The target was a gelsolin-like domain-containing protein from a Candidatus Helarchaeota archaeon.

Target sequence: MSEPKIYHVIKGKLVEIKSAIFANGDSYVVEDPNRKILWIWIGSKSTVDEKFAAAEITQSELIKEHREFEIKSIEEGNEPNEFLDLFGESIKFVEGDVHSLLKHRENK

Starting nanobody, numbered sequentially along the chain: QVQLVESGGGLVQAGGSLRLSCGASGTLDSFLFMGWYRQASGKQRELVASISNGGSTSYADSVKGRFTISRDNAKNTVYLQMNSLKPEDTAVYYCKAILVRVSDDNSYWGQGTQVTVSS

This is the structural model for those sequences.
Amino acid sequence: MSEPKIYHVIKGKLVEIKSAIFANGDSYVVEDPNRKILWIWIGSKSTVDEKFAAAEITQSELIKEHREFEIKSIEEGNEPNEFLDLFGESIKFVEGDVHSLLKHRENK
Amino acid sequence: QVQLVESGGGLVQAGGSLRLSCGASGTLDSFLFMGWYRQASGKQRELVASISNGGSTSYADSVKGRFTISRDNAKNTVYLQMNSLKPEDTAVYYCKAILVRVSDDNSYWGQGTQVTVSS
């Protein structure tokens, strides 16, 4: 079974990743083409600026192939069943972020 | 096209309170996030509070515990309750919204309302 397309939000860009390993310091975008939704998963340690940036980046980076899609945001811990069903049992939630060397000492 | 109109700014003494309103010309359900930014003279705009269409809120550290963002879907309005105001809160406050729908015109700014906090 093919995995849904997953993007990691990194420094103003979306970077496609293959595994559904979501760090609580970061945000992720998941395509749901059957429902015409772009899900934004927001880690519990994300700042207010990072949440807005994730939405803006999703709009700007994914517009060409996703016109008329709707964006839905998910706060970590409040994942809807529709979102979880995209992954079955393969989704994992971890502590940290992709830039842990730069964020190690922040203790959020 | 959506218009955002801020109101409720003014002159207030330190320690006082103000409530800002951001009225939208359309339903708030069309927005993924709405937020309040502020810009002090000579400084960059900073995001101080946000609310999602599901009601989740977030705040900048500088205003946590003093500011509260809320929404009234029936009035298509988002509010910023500002308590315990300090002179450092003096700024033009702007409302911003980001649309749920993926489109070319996906975000909107209001024109701003001045808040001045005197000592």
């Amino acid at each position: 079974m093919s995995e849904p397309k997953i993007y990691h939000v990194i420094k103003g860009k979306l970077v496609e990743i293959k595994s559904a390993i979501f760090a609580n310091g970061d945000s992720y975008v998941v395509e749901d083409p059957n429902r015409k939704i772009l899900w934004i998963w927001i880690g519990s340690k994300s700042t207010v600026d990072e949440k807005f940036a994730a939405a803006e980046i999703t709009q700007s980076e994914l517009i060409k192939e996703h016109r008329e899609f709707e964006i839905k945001s998910i706060e970590e811990g409040n994942e809807p069943n529709e979102f979880l069903d995209l992954f079955g049992e393969s989704i994992k939630f971890v502590e940290g972020d992709v830039h842990s060397l730069l964020k190690h000492r922040e203790n959020k | 096209q959506v218009q955002l109109v801020e109101s409720g700014g003014g002159l207030v003494q330190a320690g006082g309170s103000l409530r800002l309103s951001c009225g939208a010309s359309g339903t708030l359900d069309s927005f993924l996030f709405m937020g309040w930014y502020r810009q002090a003279s000579g400084k960059q705009r900073e995001l101080v509070a946000s609310i999602s269409n599901g009601g989740s809120t977030s705040y900048a550290d500088s205003v946590k515990g003093r500011f509260t963002i809320s929404r009234d879907n029936a009035k298509n309005t988002v509010y910023l309750q500002m308590n315990s105001l300090k002179p450092e809160d003096t700024a033009v406050y702007y409302c911003k919204a980001i649309l749920v729908r993926v489109s070319d015109d996906n975000s909107y700014w209001g024109q701003g309302t001045q808040v001045t906090v005197s000592s």

Every structure and binding effect described here was computed, not measured.

Trial 1 was V100R in the binder's CDR3, where Val100 packed against target Glu70 and made a backbone hydrogen bond with target Ile71. It scored level with the baseline and was not kept. Arg100 preserved the backbone bond and formed a salt bridge with Glu70, a gain perhaps offset by the cost of ordering a flexible side chain.

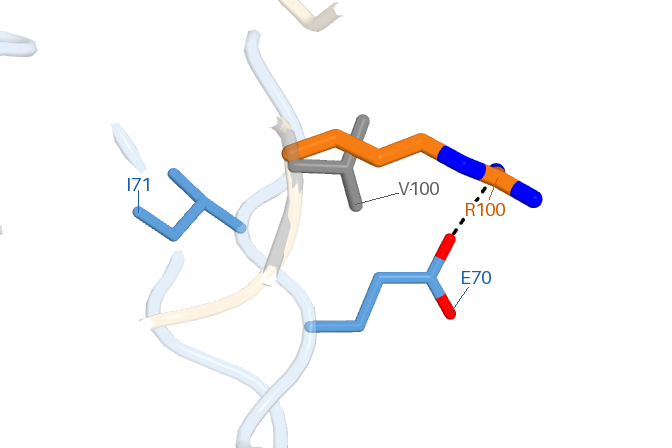
V100R beside target Glu70 and Ile71, with the old side chain gray, the new one orange and target residues blue. Throughout, dashed lines are the polar contacts of just the one model drawn; some don't hold up in repeat predictions, and the text doesn't count them.

Trial 2, V100A + V102P, changed Val100 along with Val102, which lay against target Ile63, His66, Phe69 and Ile71 and made backbone bonds to Glu68 and Phe69. The pair was predicted to destabilize the complex. Ala100 lost Glu70, and binder Asp104 lost target Ile63. Pro102 kept the packing but not the backbone bonds, plausibly because proline has no amide hydrogen to donate.

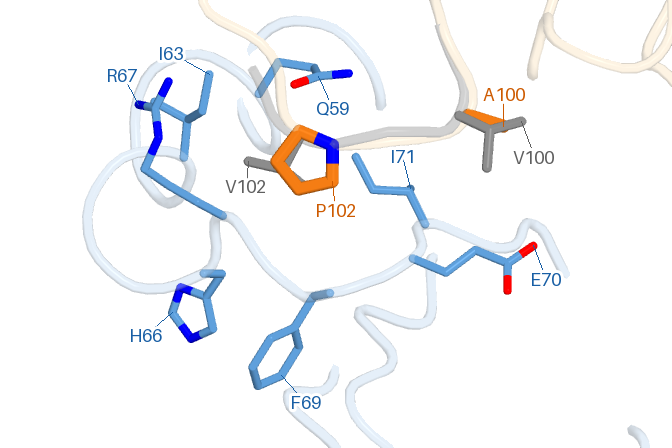
V100A + V102P with target Ile63, Phe69, Glu70 and Ile71.

Trial 3 was S58V + V102N. Ser58, in CDR2, touched target Val48 and hydrogen-bonded to Lys51, while Val102 occupied its largely nonpolar patch. The variant scored far below the baseline. No reliable pose emerged, though losing a hydroxyl at one site and burying an amide at the other could both have been costly.

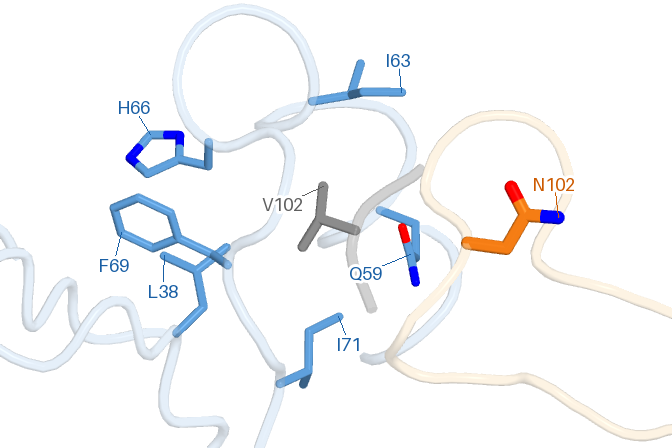
V102N superimposed on the baseline pose, near target Ile63, Phe69 and Ile71.

In trial 4, S50N + D104N replaced a CDR2 serine resting on target Phe52 and a CDR3 aspartate that touched Ile63 and formed a salt bridge with Arg67. Strong destabilization was predicted, and the binder's placement was uncertain. Crowding at Phe52 or loss of the charge pair might explain it.

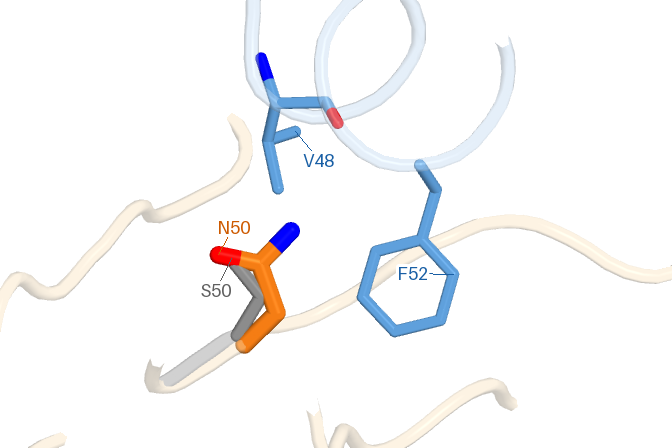
S50N superimposed on the baseline pose, near target Val48 and Phe52.

Trial 5, S58D + L99G, altered the serine bonded to target Lys51 and a CDR3 leucine whose backbone bonded to target Gln59. It scored below the baseline. Asp58 formed a salt bridge with Lys51 and Gly99 kept the backbone bond, so the contacts did not explain the drop. Glycine may have loosened the loop.

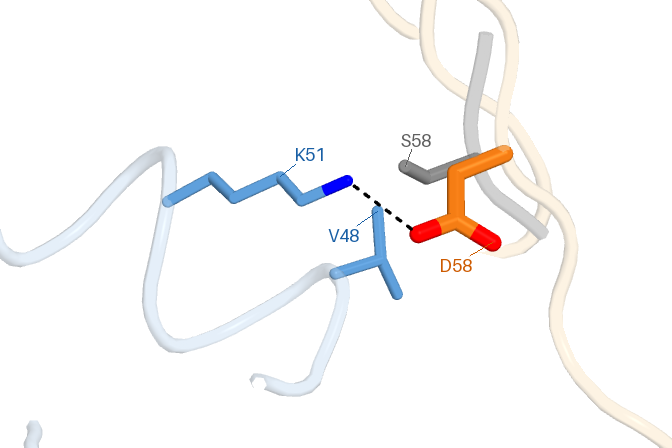
S58D with target Val48 and Lys51.

Trial 6 combined L99G + V102P, at two residues whose backbones bonded to the target, Leu99 at Gln59 and Val102 at Glu68 and Phe69. The score fell far below the baseline, with no dependable pose. Adding flexibility at one point and a rigid kink at another may have distorted CDR3.

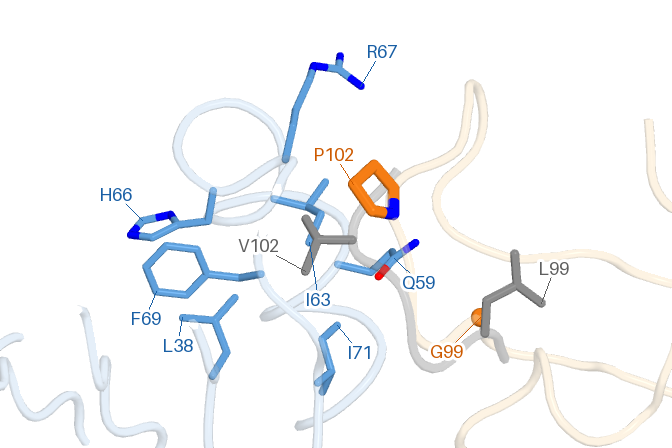
L99G + V102P with target Gln59, Ile63 and Phe69.

Trial 7 was L32F + Y59L. Leu32, in CDR1, sat on Ile71 and Lys72 of a target strand, and Tyr59, in CDR2, only grazed target Val48. The edits were predicted to destabilize the complex severely, and the pose was unresolved. The phenyl ring may have been too bulky, or Tyr59 may have supported the binder's own fold.

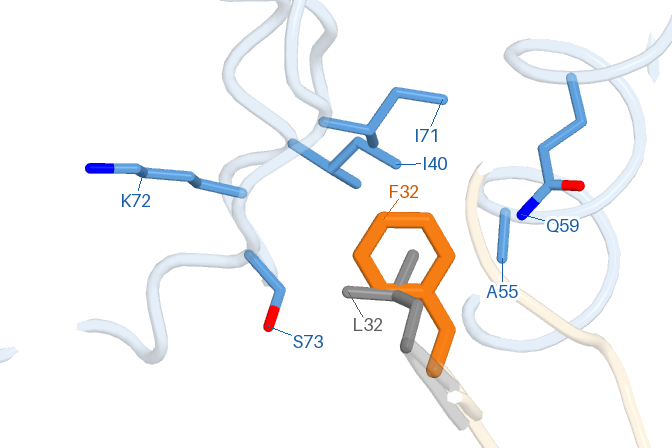
L32F with target Ala55, Ile71 and Lys72.

Trial 8, S58A, removed the hydroxyl from the serine beside target Val48 and Lys51. This scored below the baseline. Ala58 still touched Val48 but could not hydrogen-bond to Lys51, which suggested that the bond was useful in this design.

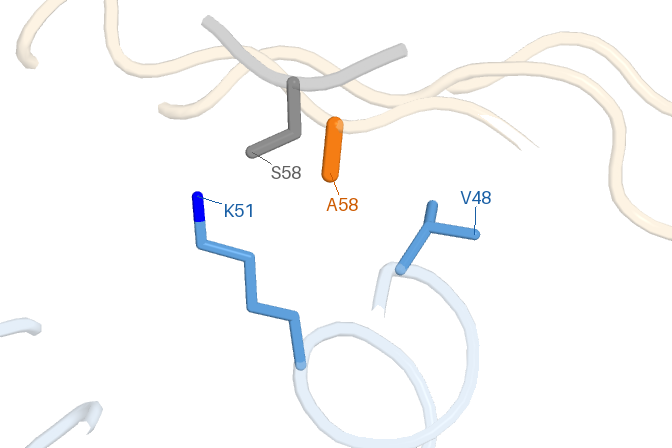
S58A with target Val48 and Lys51.

Trial 9, V100R + V102Y, replaced the valine on target Glu70 and the valine among Ile63, His66, Phe69 and Ile71. The pair was predicted to stabilize the complex and became the baseline. Arg100 formed its salt bridge with Glu70, while Tyr102 gave up valine's backbone bonds and lay on Ile63, Lys64 and Arg67, at the end of the target helix.

Elsewhere, binder Leu32, Phe33 and Ile98 gained target Ala55, Ile42 and Gln59, respectively. Binder Ser103 lost its bond to Gln59, and Asp104 lost Ile63 and Arg67. Since V100R alone had been neutral, tyrosine probably drove the gain, possibly with help from the arginine. A flat ring suits the long aliphatic stems of lysine and arginine.

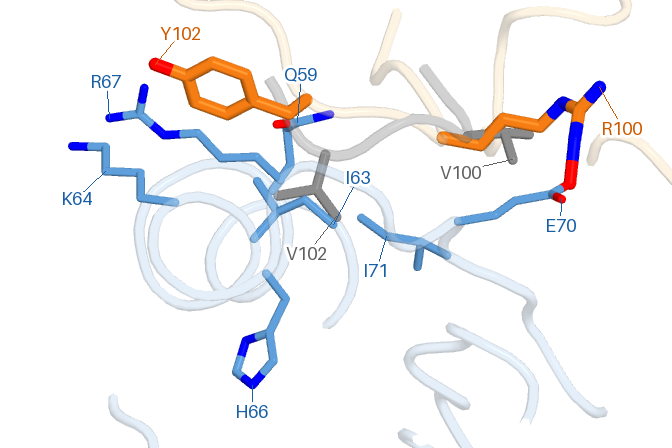
V100R + V102Y with target Ile63, Lys64, Arg67, Glu70 and Ile71.

Trial 10 was R100L + S103N. Arg100 held target Glu70 and Ile71, whereas Ser103 now only brushed Gln59. The variant scored far below the baseline and could not be placed reliably. Leucine could not supply the salt bridge, but valine had managed without one earlier, so Asn103 or a changed loop shape may have contributed.

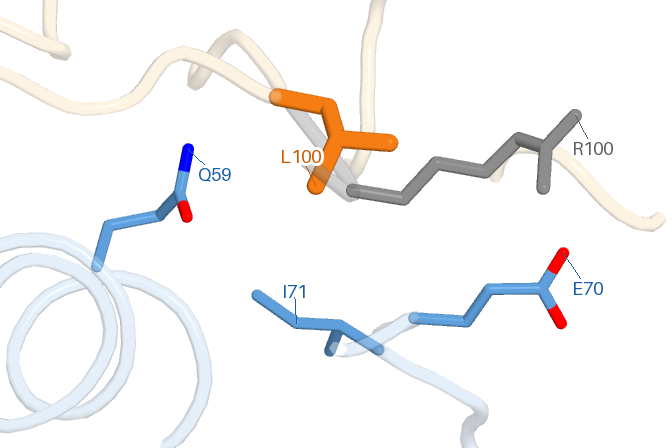
R100L with target Gln59, Glu70 and Ile71.

Trial 11 repeated S58A on the new baseline, where Ser58 still touched target Val48 and bonded to Lys51. The score was essentially unchanged, and serine stayed. Unlike in trial 8, Ala58 packed against Lys51 as well as Val48, which may have compensated for the missing bond.

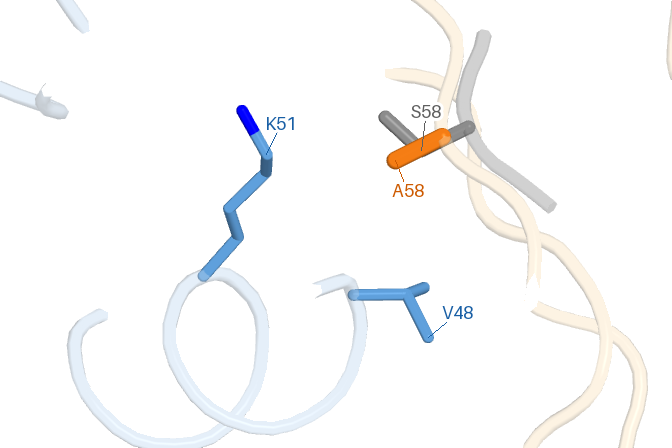
S58A beside target Val48 and Lys51.

In trial 12, G35I put a branched side chain on a CDR1 glycine that scarcely reached target Phe52. It was predicted to destabilize the complex. Ile35 packed on Phe52, but the binder's framework Tyr37 lost that ring, Leu32 lost target Ala55 and Phe33 lost target Ile42. The added bulk seemed to displace existing contacts.

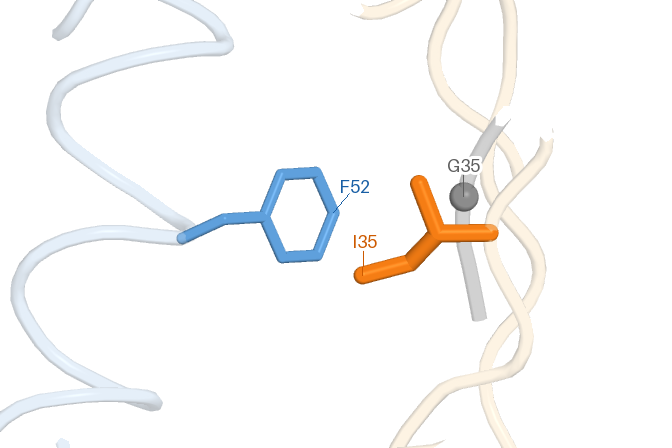
G35I with target Phe52.

Trial 13 was F33M, at a CDR1 ring touching target Ile42, Phe52, Ala55 and Ser73. The edit scored above the baseline and was carried forward. Met33 kept Phe52 and Ala55 on the helix but let go of the strand residues. Fewer contacts would not explain a gain, but a slimmer, flexible hydrophobic chain may have fitted with less strain.

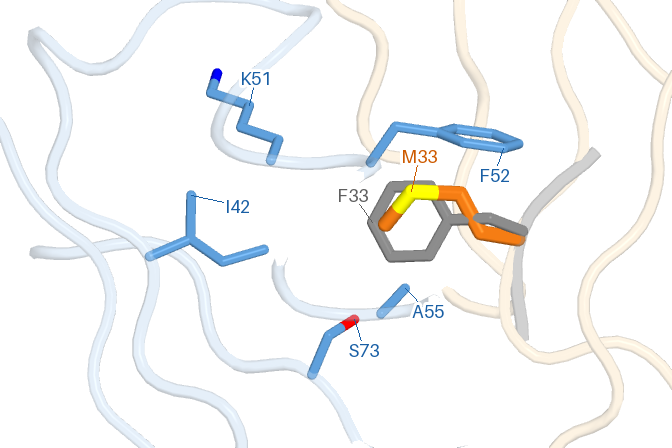
F33M with target Ile42, Phe52, Ala55 and Ser73.

Trial 14, S58F + Y102Q, changed the serine packed against target Val48 and Lys51 and the tyrosine on Ile63, Lys64 and Arg67. A large destabilization was predicted, without a trustworthy pose. Phe58 may have overfilled a small site, and Gln102 lacked the ring's broad surface.

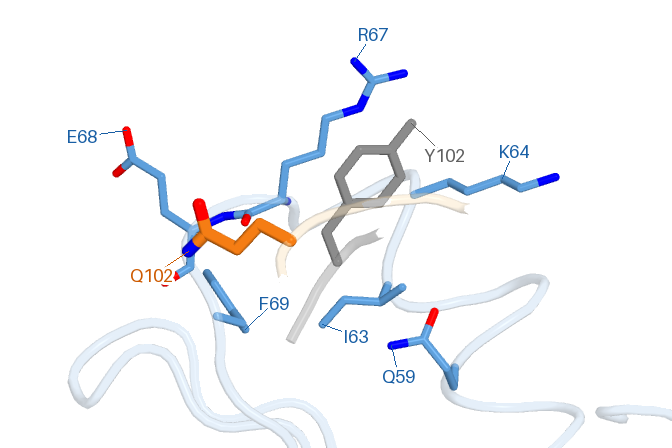
Y102Q superimposed on the baseline pose, near target Ile63, Lys64 and Arg67.

Trial 15 was L32M + Y102H. Leu32 spanned target Ala55, Ile71 and Lys72, and Tyr102 covered the end of the helix. This variant scored far below the baseline, its pose uncertain. Either the loss of leucine's branched shape or histidine's smaller, more polar ring could have been responsible.

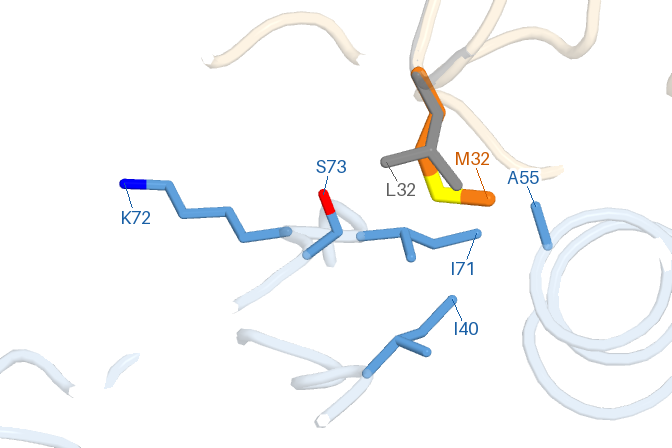
L32M superimposed on the baseline pose, near target Ala55, Ile71 and Lys72.

Trial 16, R100K + N106L, exchanged the arginine paired with target Glu70 and a CDR3 asparagine lying on Gln59 and Ser60. The complex was predicted to be less stable. Lys100 kept the backbone bond and touched Glu70 without a salt bridge, Leu106 hardly reached Gln59, and binder Arg101 lost its backbone bond to Gln59. Both replacements seemed less suited to these polar partners.

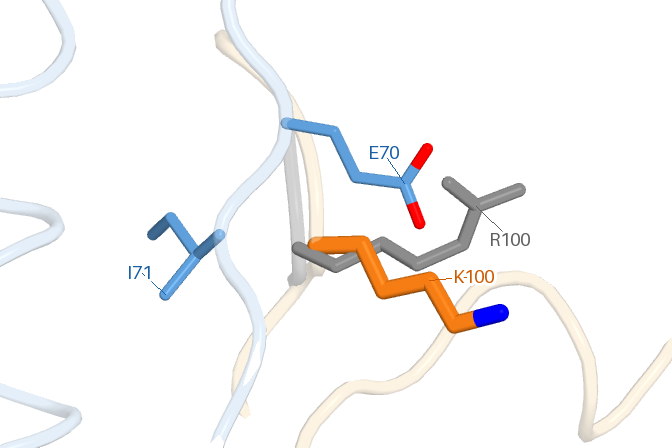
R100K with target Glu70 and Ile71.

In trial 17, L32N + Y102I replaced the leucine on target Ala55, Ile71 and Lys72 and the tyrosine on Ile63, Lys64 and Arg67. The result scored far below the baseline. Ile102 settled into the patch once held by valine, reached target Leu38 and Thr58 too, and made a backbone bond with Phe69. Asn32 kept Ile71 and bonded to Ser73 but left Ala55 and Lys72, while binder Met33 lost Ala55 and Ile98 lost Gln59. Weaker packing along the helix may have outweighed isoleucine's extensive contacts.

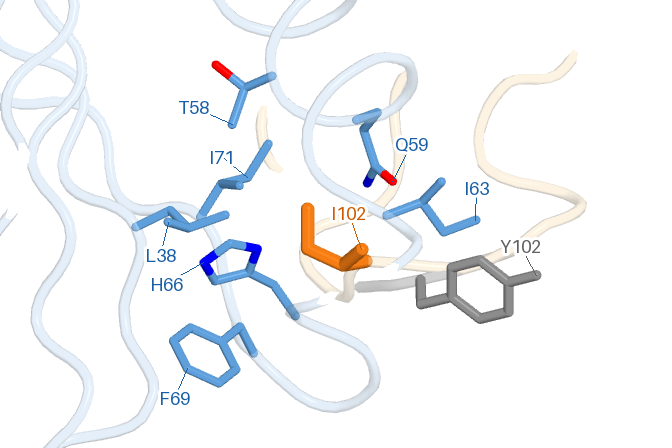
L32N + Y102I, showing Y102I with target Leu38, Thr58, Ile63, Phe69 and Ile71.

Trial 18, Y59L + Y102F, changed the tyrosine grazing target Val48 and the one on Ile63, Lys64 and Arg67. It scored below the baseline. Both new residues kept the same contacts, leaving the cause unclear. The hydroxyl of Tyr102 may have mattered, but Y59L had also been present in the poorly scoring trial 7.

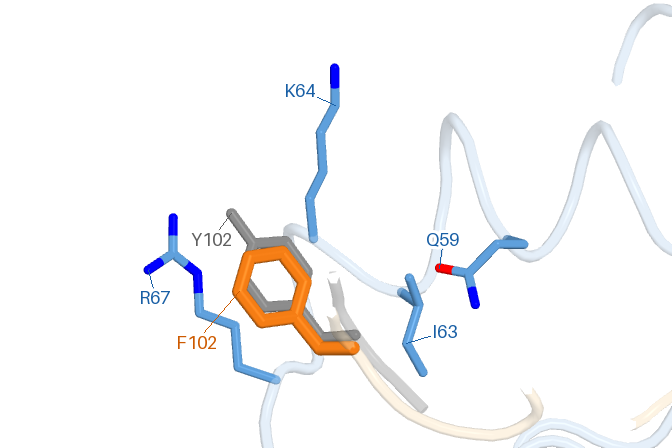
Y102F with target Gln59, Ile63, Lys64 and Arg67.

Trial 19 was M34V + L99M. Met34, in CDR1, made only glancing contact with target Phe52, and Leu99 bonded to Gln59 through its backbone. The pair was predicted to stabilize the complex and was kept. Val34 and Met99 reproduced those contacts, so the benefit may have come from packing within the binder, and neither edit could be credited alone.

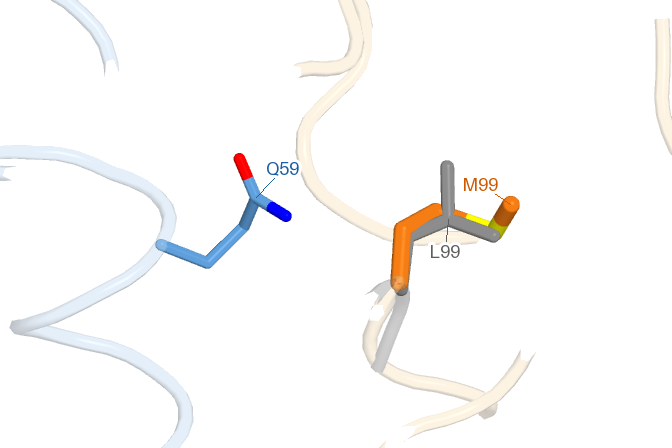
L99M with target Gln59.

That variant was the best overall, carrying F33M + M34V + L99M + V100R + V102Y. It scored far above the starting design, with a confidently predicted interface.

Final sequence: QVQLVESGGGLVQAGGSLRLSCGASGTLDSFLMVGWYRQASGKQRELVASISNGGSTSYADSVKGRFTISRDNAKNTVYLQMNSLKPEDTAVYYCKAIMRRYSDDNSYWGQGTQVTVSS

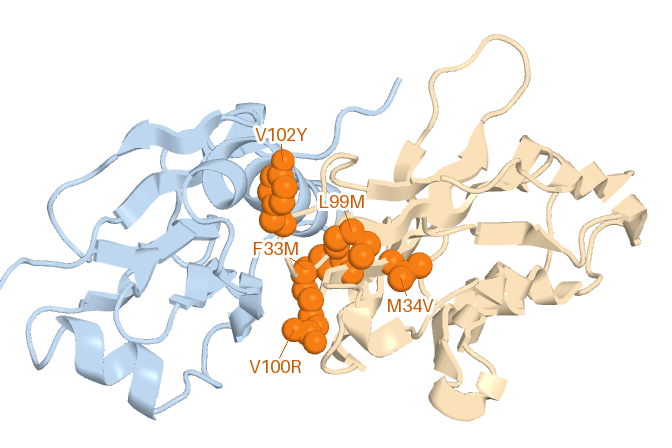
The final complex, with the target pale blue, the binder pale orange and the changed side chains as orange spheres.

The predictions favored a binder that covered the target helix around Phe52 and Ala55 with closely fitting, mostly hydrophobic side chains. Binder Met33, Tyr37, Leu47, Ser50, Lys96 and Ile98 surrounded Phe52, and Leu32 linked Ala55 to the neighboring strand. Methionine was preferred to phenylalanine at 33, glycine to isoleucine at 35, and a small residue at 58 beside target Val48 and Lys51. At the margins, binder Lys96 paired with target Glu56 and Ser56 bonded to Glu75, though neither was varied.

In CDR3, the favored arrangement had backbone bonds from positions 99 and 101 to target Gln59 and from 100 to Ile71. Binder Arg100 and Arg101 both formed salt bridges with Glu70 in the final model, Asn106 lay on Gln59 and Ser60, and Tyr102 covered Ile63, Lys64 and Arg67.

The predictions disfavored extra bulk near target Phe52 and, with less certainty because the edits came in pairs, replacing binder Leu32 or Tyr59, glycine at 99, and proline or a small polar residue at 102. An added salt bridge or a wider set of contacts did not by itself improve predicted binding.